Designing a minibinder against a Carnobacterium DUF3958 protein

The target was a DUF3958 domain-containing protein from Carnobacterium, modelled with this sequence: MGQQSRIDELQEQLRNITEDRYQTETDLRKLEQNTNDVQSIFQRVQHLFNEMSETWRKGEMSGQIANLQQETLHQQKGYLHDSEQDYEELQKKKKTLRDKEDELYYQKLTLSRKEQTHGH

The starting design was a minibinder of 93 residues: GEEDEEDEDEEEKIELAAFWVGRQLAFIERLLDIIERLREFFSRSGGPPNPHQIEYLMILLEELQELLKIIEEELEEVEEAEEEEKEEEKLEE

Here is the predicted structure of the unmutated complex.
Amino acid sequence: MGQQSRIDELQEQLRNITEDRYQTETDLRKLEQNTNDVQSIFQRVQHLFNEMSETWRKGEMSGQIANLQQETLHQQKGYLHDSEQDYEELQKKKKTLRDKEDELYYQKLTLSRKEQTHGH
Amino acid sequence: GEEDEEDEDEEEKIELAAFWVGRQLAFIERLLDIIERLREFFSRSGGPPNPHQIEYLMILLEELQELLKIIEEELEEVEEAEEEEKEEEKLEE
Repeated sequence: MGQQSRIDELQEQLRNITEDRYQTETDLRKLEQNTNDVQSIFQRVQHLFNEMSETWRKGEMSGQIANLQQETLHQQKGYLHDSEQDYEELQKKKKTLRDKEDELYYQKLTLSRKEQTHGH
Repeated sequence: GEEDEEDEDEEEKIELAAFWVGRQLAFIERLLDIIERLREFFSRSGGPPNPHQIEYLMILLEELQELLKIIEEELEEVEEAEEEEKEEEKLEE
């Protein structure tokens, strides 16, 4: 009763940890895709600003264009920093879940071998 | 605090969803704001100096709006999943 009940407990814990790891891997893929899409848009916005700066170089609006471009660059740097931080946090979560998954699997395997050895 | 309604909604979404999804949403909204302000600048200035720049701006706006829709859907998925798991004890921390 005690060892089989403990094995059943480990099996449930392992299922839950595996599901959490799978979800974390899905989150990593979504974050990476979203980050790539946003950075592509940032790069194209910078291209647009560069073209406008060439056109408006001597015009009356050059200062306003430059200010908006600087604001955009500031936002891009903040976004990149925060996205990399979020990616690192999800990678840490994935590693923690994988390590716990391995630990639970080893515990379950050890109990199962003990039961087979003593059951004779 | 005494935040306006938009700020309260944003903070609530972050608490109910994974922080990374809420952070993605906030940045996309900021970029959309920048693009809309650029449109306003063109309106005050009588239009952009190059017709290709208008077309390019409209493409960027369309892509941003589509990405915003995708992120909002991801936030809704995270909120639904977190509500179901919040009643259960967290397995880690």

The site was long and almost entirely helical. The binder's two helices, joined by a loop, laid a row of nonpolar side chains against a hydrophobic strip that included target Val38, Ile41, Phe42, Val45, Leu48 and Met52. Further along, around target Tyr79, Asp82 and Asp86, the surface became more polar.

Each mutant was compared with the template, meaning the best design up to that point. All the structures and binding outcomes here were predicted by computer, and none was measured.

We began with Leu31→Phe/Leu64→Phe/Glu74→Lys, for which the computed result was much weaker binding. Both binder leucines had touched target Ile41, and Leu31 also met target Phe42, so larger rings may have crowded the strip. Binder Glu74 had sat beside target Lys30, where a lysine could be repelled. The mutant could not be placed reliably on the target, so both explanations remained guesses.

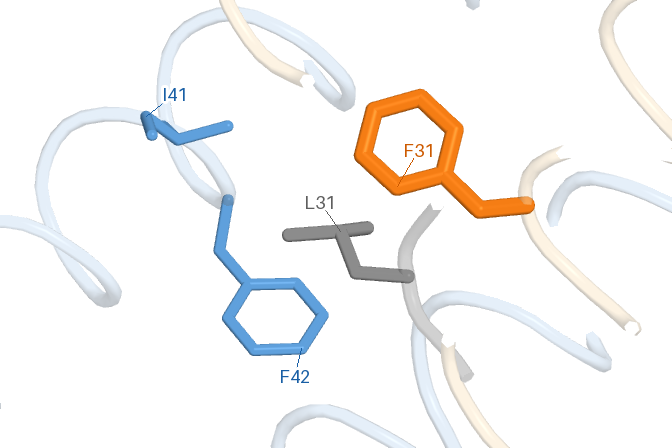
Leu31→Phe is overlaid on the template's pose, with the old side chain in gray, the new one in orange, and target Ile41 and Phe42 in blue. The close-ups each come from a single predicted structure, whose polar contacts are dashed; some don't hold up in repeat predictions, and the text doesn't count them.

When Leu31→Ala/Ile34→Thr/Leu60→Asp was introduced, the predicted verdict was severe impairment. In the template, binder Leu31 had covered target Ile41 and Phe42, Ile34 had met target Thr72, and Leu60 had lain against target Arg44 and Val45. No dependable complex emerged. Shrinking one hydrophobic side chain and making the others polar or charged probably stripped away too much nonpolar contact.

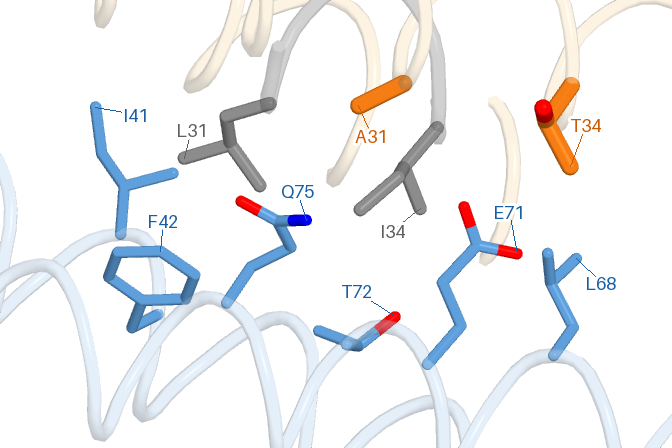
Ile34→Thr and Leu31→Ala are overlaid on the template's pose near target Ile41, Phe42 and Thr72.

With Leu91→Val in place, predicted binding stayed about level. Near the end of the binder's second helix, neither side chain made lasting contact with the target, which probably explained the indifference. The substitution was not kept.

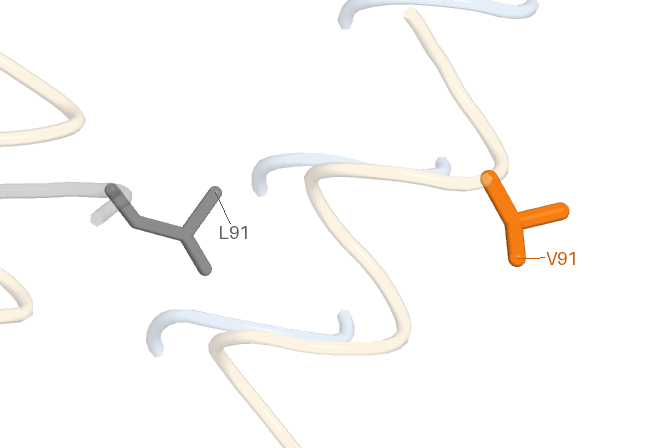
Leu91→Val is shown with the old binder laid onto the new pose and no target residue close enough to draw.

For Glu63→Leu, the prediction came down to a large setback. Binder Glu63 had formed a salt bridge with target Arg44, which leucine cannot do, and the mutant's position on the target became uncertain. Because this substitution came alone, it suggested that a charge pair at the strip's edge was worth more than extra hydrophobic surface.

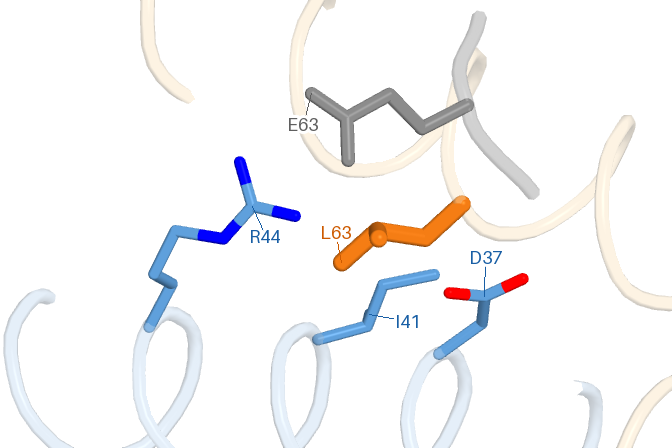
Glu63→Leu is overlaid on the template's pose beside target Asp37, Ile41 and Arg44.

The Ile28→Tyr mutant was predicted to engage the target far less strongly than the template did. Binder Ile28 had touched target Val38, and tyrosine kept that contact while also reaching target Ile41. Nearby, however, binder Trp20 drew away from target Lys30, and binder Gln24 from target Leu31. The bulky ring may have won its new contact at the expense of its neighbours' fit.

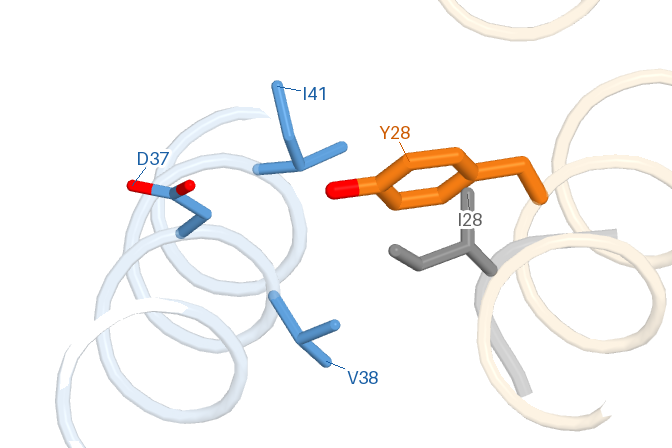
Ile28→Tyr is shown with target Asp37, Val38 and Ile41.

Modelled binding by Gln24→Ala/Leu60→Thr/Glu92→Thr trailed far behind the template's. Binder Gln24 had hydrogen-bonded to target Tyr79 and Ser83, which alanine's side chain cannot do, and threonine at 60 offered less nonpolar surface to target Val45. Binder Glu92 had no regular partner, making the other two the likelier causes, although there was no trustworthy structure to check.

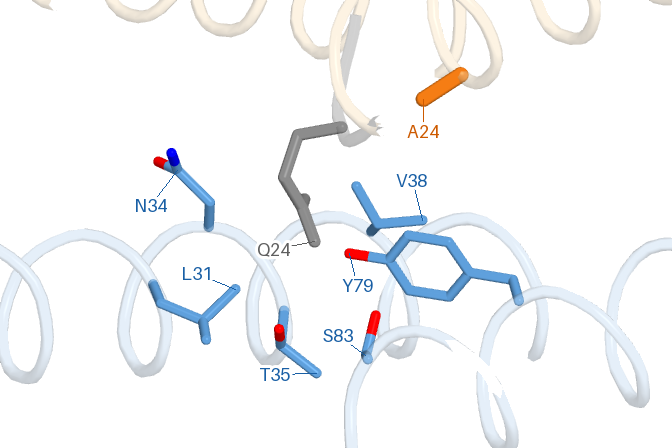
Gln24→Ala is overlaid on the template's pose near target Leu31, Tyr79 and Ser83.

The computation for Trp20→Ile/Leu31→Pro/Tyr56→Asn gave much weaker binding, with no settled placement. The broad ring of binder Trp20 had spanned target Asp27, Lys30, Leu31, Asp86 and Leu90, while binder Tyr56 had rested on target Arg44 and Leu48. Smaller replacements presumably covered less, and a proline in the middle of the first helix may have distorted the binder itself.

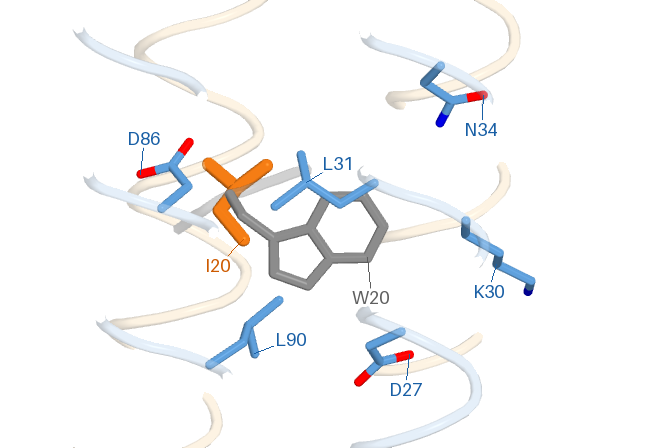
Trp20→Ile is shown among target Asp27, Lys30, Leu31, Asp86 and Leu90.

Once Gln24→Glu/Ile28→Thr/Phe42→His was introduced, the modelled verdict was heavy impairment. Glutamate removed the hydrogen-bond donor from a side chain facing target Tyr79 and Ser83. The other substitutions put polar groups where the binder had met target Val38 and Met52. Any of them could have been costly to bury, but the complex was too uncertain to tell.

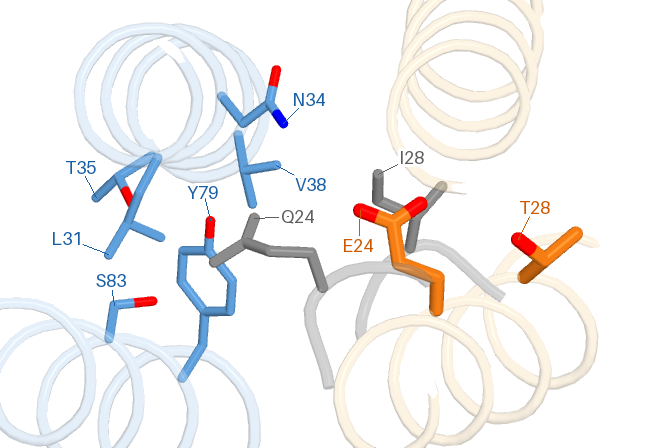
Gln24→Glu and Ile28→Thr are overlaid on the template's pose near target Val38, Tyr79 and Ser83.

With Ile35→Trp/Glu74→Asp/Glu92→Met in place, predicted binding fell sharply. Binder Ile35 had touched target Val45, but tryptophan found no stable partner, and the neighbouring Ile34 lost target Thr72. Aspartate at 74 traded a hydrogen bond to target Asn34 for a salt bridge with target Lys30, while position 92 stayed out of contact. An oversized tryptophan seemed the likeliest cause.

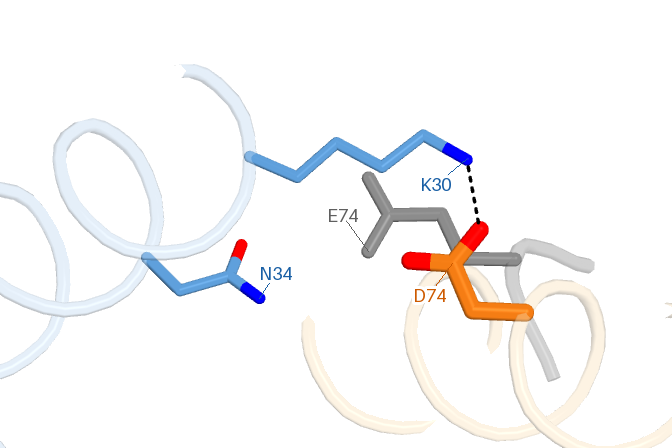
Glu74→Asp is shown with target Lys30 and Asn34.

For Phe27→His, the prediction amounted to a large improvement. Binder Phe27 had lain against target Gly78, Tyr79 and Asp82. Histidine kept the latter two contacts and added a hydrogen bond to that aspartate. Elsewhere, binder Arg23 gained a hydrogen bond to target Gln85 and binder Glu74 a salt bridge with target Lys30, though Glu74 and Ile71 both let go of target Asn34. A ring able to donate a hydrogen bond apparently suited this partly aromatic, partly acidic patch better than a purely hydrophobic one. This mutant became the template.

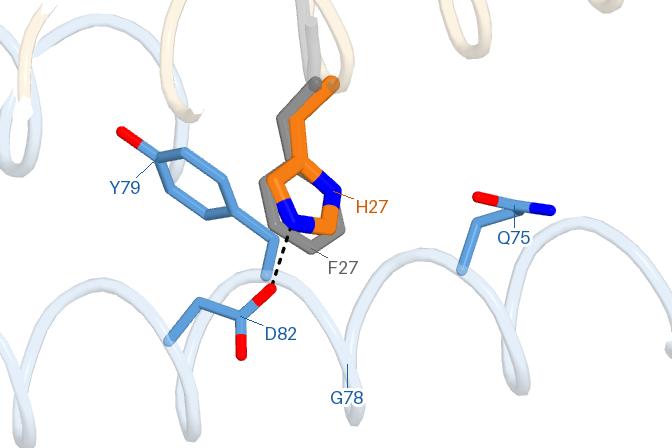
Phe27→His is shown with target Gln75, Gly78, Tyr79 and Asp82.

The Arg30→Gly/Leu31→Glu/Leu60→Phe mutant was computed to engage the target much less strongly than the new template did. Binder Arg30 had leaned on target Gln75, and glycine both removes that side chain and tends to loosen helices. Glutamate brought charge toward target Ile41 and Phe42, and phenylalanine brought bulk toward target Val45. Without a credible complex, all three remained suspects.

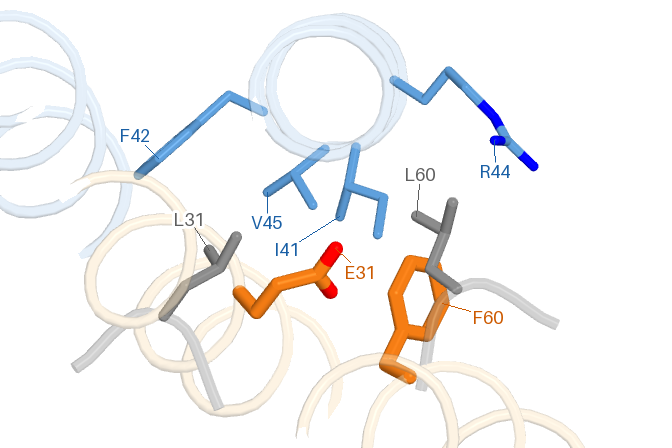
Leu60→Phe and Leu31→Glu are overlaid on the template's pose beside target Ile41, Phe42, Arg44 and Val45.

Predicted binding by Ile28→Met/Phe42→Leu/Leu64→Ile fell far short of the template's. Binder Ile28 had met target Val38, Phe42 had met target Met52 and Trp56, and Leu64 had met target Ile41. Every replacement was still hydrophobic, yet no convincing arrangement was found, suggesting that side-chain shape mattered too.

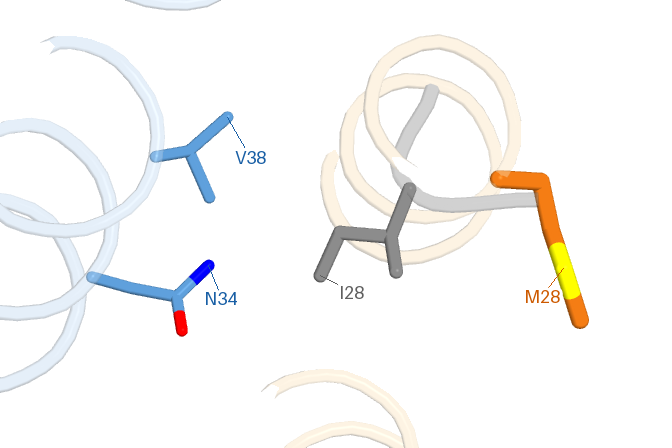
Ile28→Met is overlaid on the template's pose near target Asn34 and Val38.

For Glu10→Arg/Lys13→Val/Leu75→Tyr, the computed result was tighter binding. None of the original residues had held a steady contact. Binder Arg10 now formed salt bridges with target Glu19 and Asp20 and a hydrogen bond to the backbone of target Asn16. Binder Val13 settled against target Gln23 and Lys93, while Tyr75 remained off the interface. Nearby, binder Glu6 reached target Gln13, and binder Asp9 paired with target Lys93 and touched target Leu97. Reversing a charge beside an acidic patch and removing one beside a lysine plausibly drew the start of the first helix in, though neither was tested alone. All three substitutions were carried into the template.

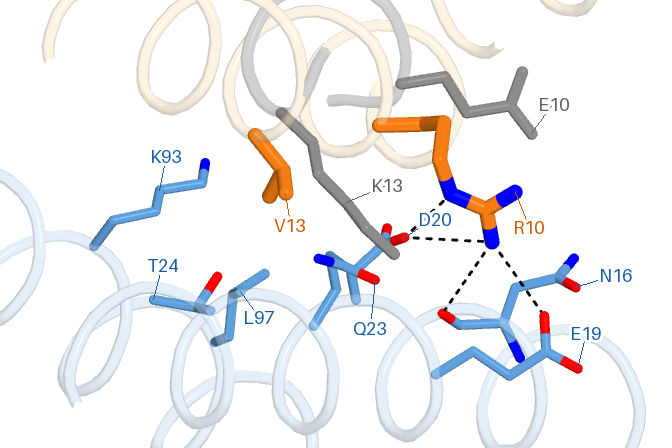
Lys13→Val and Glu10→Arg are shown with target Asn16, Glu19, Asp20, Gln23 and Lys93.

When Arg10→Asn/Pro49→Ile/Leu67→Phe was introduced, the predicted verdict was major impairment. Asparagine lost the arginine's contacts, and binder Asp9 parted from target Lys93 and Leu97. In the binder's loop, Pro49 had nestled against target Thr55 and Trp56, whereas isoleucine only grazed the tryptophan. Phenylalanine at 67 kept the leucine's partners, target Asp37 and Val38, so the damage more likely arose at the two ends of the interface.

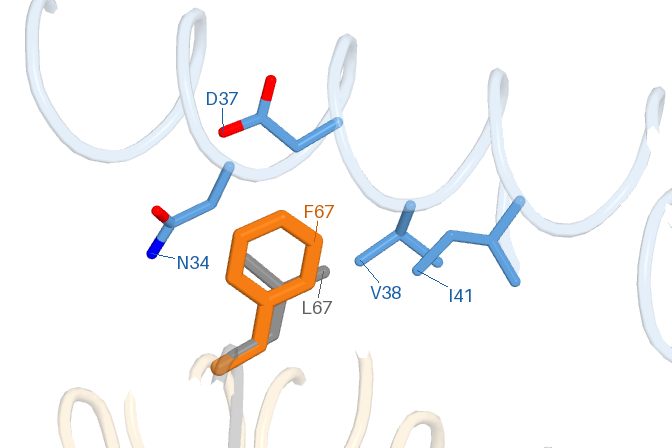
Leu67→Phe is shown with target Asn34, Asp37, Val38 and Ile41.

With Arg10→Lys/Leu16→Glu/Ser45→Asn in place, modelled binding fell. Lysine retained the positive charge but merely brushed target Asp20, hinting that arginine's reach and hydrogen bonding mattered. Binder Leu16 had touched target Leu90 and Lys93, whereas glutamate sat by target Glu89 and probably repelled it. Binder position 45 stayed against target Met61.

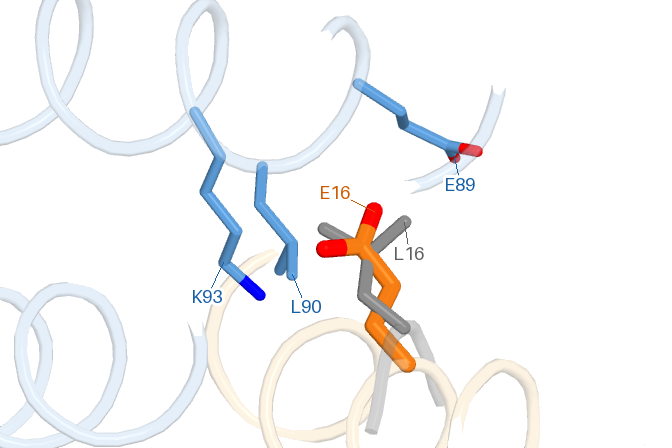
Leu16→Glu is shown with target Glu89, Leu90 and Lys93.

For Asp9→Trp/Gln24→Tyr/Glu74→Tyr, the prediction was, in short, a large setback. Tryptophan touched target Ile17 and Lys100 but gave up the salt bridges to target Lys93 and Lys100. Tyrosine at 24 hydrogen-bonded to target Asp86 in place of target Asn34, Tyr79 and Ser83. Tyrosine at 74 exchanged the salt bridge with target Lys30 for hydrogen bonds to target Gln23 and Asp27. The binder shifted, perhaps to accommodate the rings, and its Arg10 lost the pairing with target Glu19.

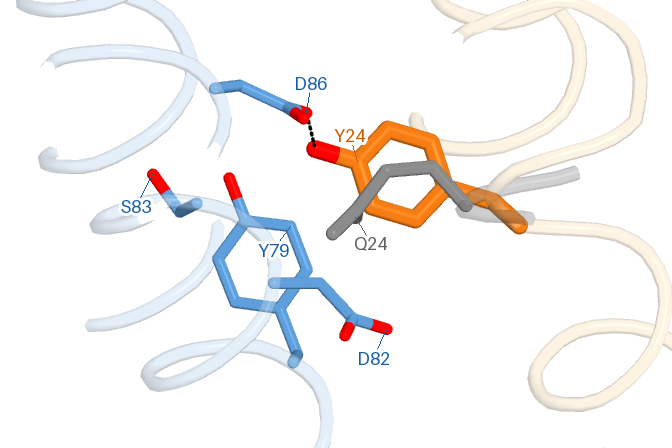
Gln24→Tyr is shown near target Tyr79, Asp82, Ser83 and Asp86, with the old binder laid onto the new pose.

The Asp9→Gln/Trp20→Lys/Gln53→Met mutant was predicted to engage the target less strongly than the template did. Glutamine at 9 lost the aspartate's contacts, and lysine at 20 kept only target Asp86 from the tryptophan's wide footprint. Methionine at 53 extended beyond target Leu48 to target Glu51 and Met52, and binder Gln24 and His27 gained hydrogen bonds, but these apparently did not make up the loss.

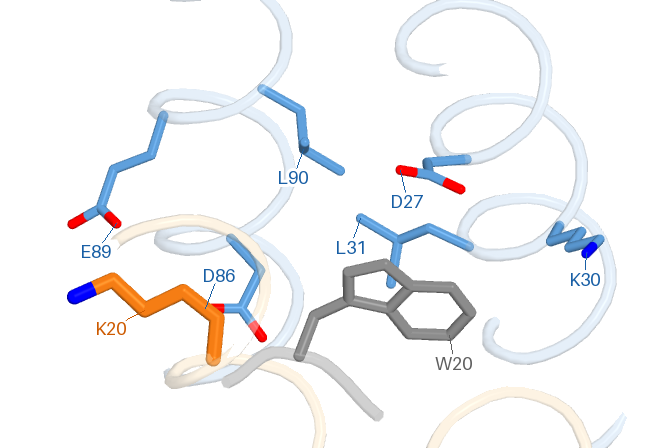
Trp20→Lys is shown among target Asp27, Lys30, Leu31, Asp86 and Leu90.

The best design overall therefore carried Glu10→Arg/Lys13→Val/Phe27→His/Leu75→Tyr, and it was predicted to bind far better than the starting design, with a confidently modelled interface.

Its sequence was: GEEDEEDEDREEVIELAAFWVGRQLAHIERLLDIIERLREFFSRSGGPPNPHQIEYLMILLEELQELLKIIEEEYEEVEEAEEEEKEEEKLEE

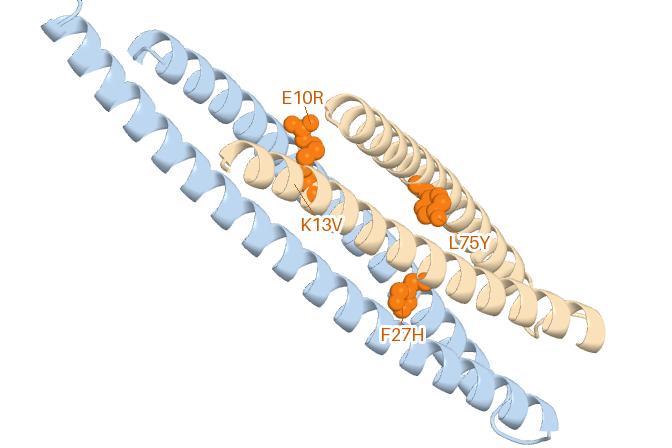
The whole final complex is shown with the target in pale blue, the binder in pale orange, and the side chains that differ from the start as orange spheres.

So what did this target want from a binder? Along the hydrophobic strip, the predictions favored keeping the binder's aliphatic residues at 28, 31, 35, 60 and 64, with Phe42 and Pro49 toward target Trp56. Mutants that changed their size, shape or polarity all fared much worse, although only position 28 was tested alone. On the more polar stretch, they favored a broad tryptophan at 20, a hydrogen-bonding glutamine at 24 and, most clearly, histidine at 27 facing target Asp82.

Around that core, the predictions favored matched charges: binder Glu63 with target Arg44, binder Glu74 with target Lys30, binder Asp9 with target Lys93 and Lys100, and binder Arg10 with target Glu19 and Asp20, alongside nonpolar binder residues at 13 and 16. They argued against crowding the strip with larger rings, burying charge in it, placing like charges together, putting proline or glycine in the middle of a helix, and trading established salt bridges for more surface contact.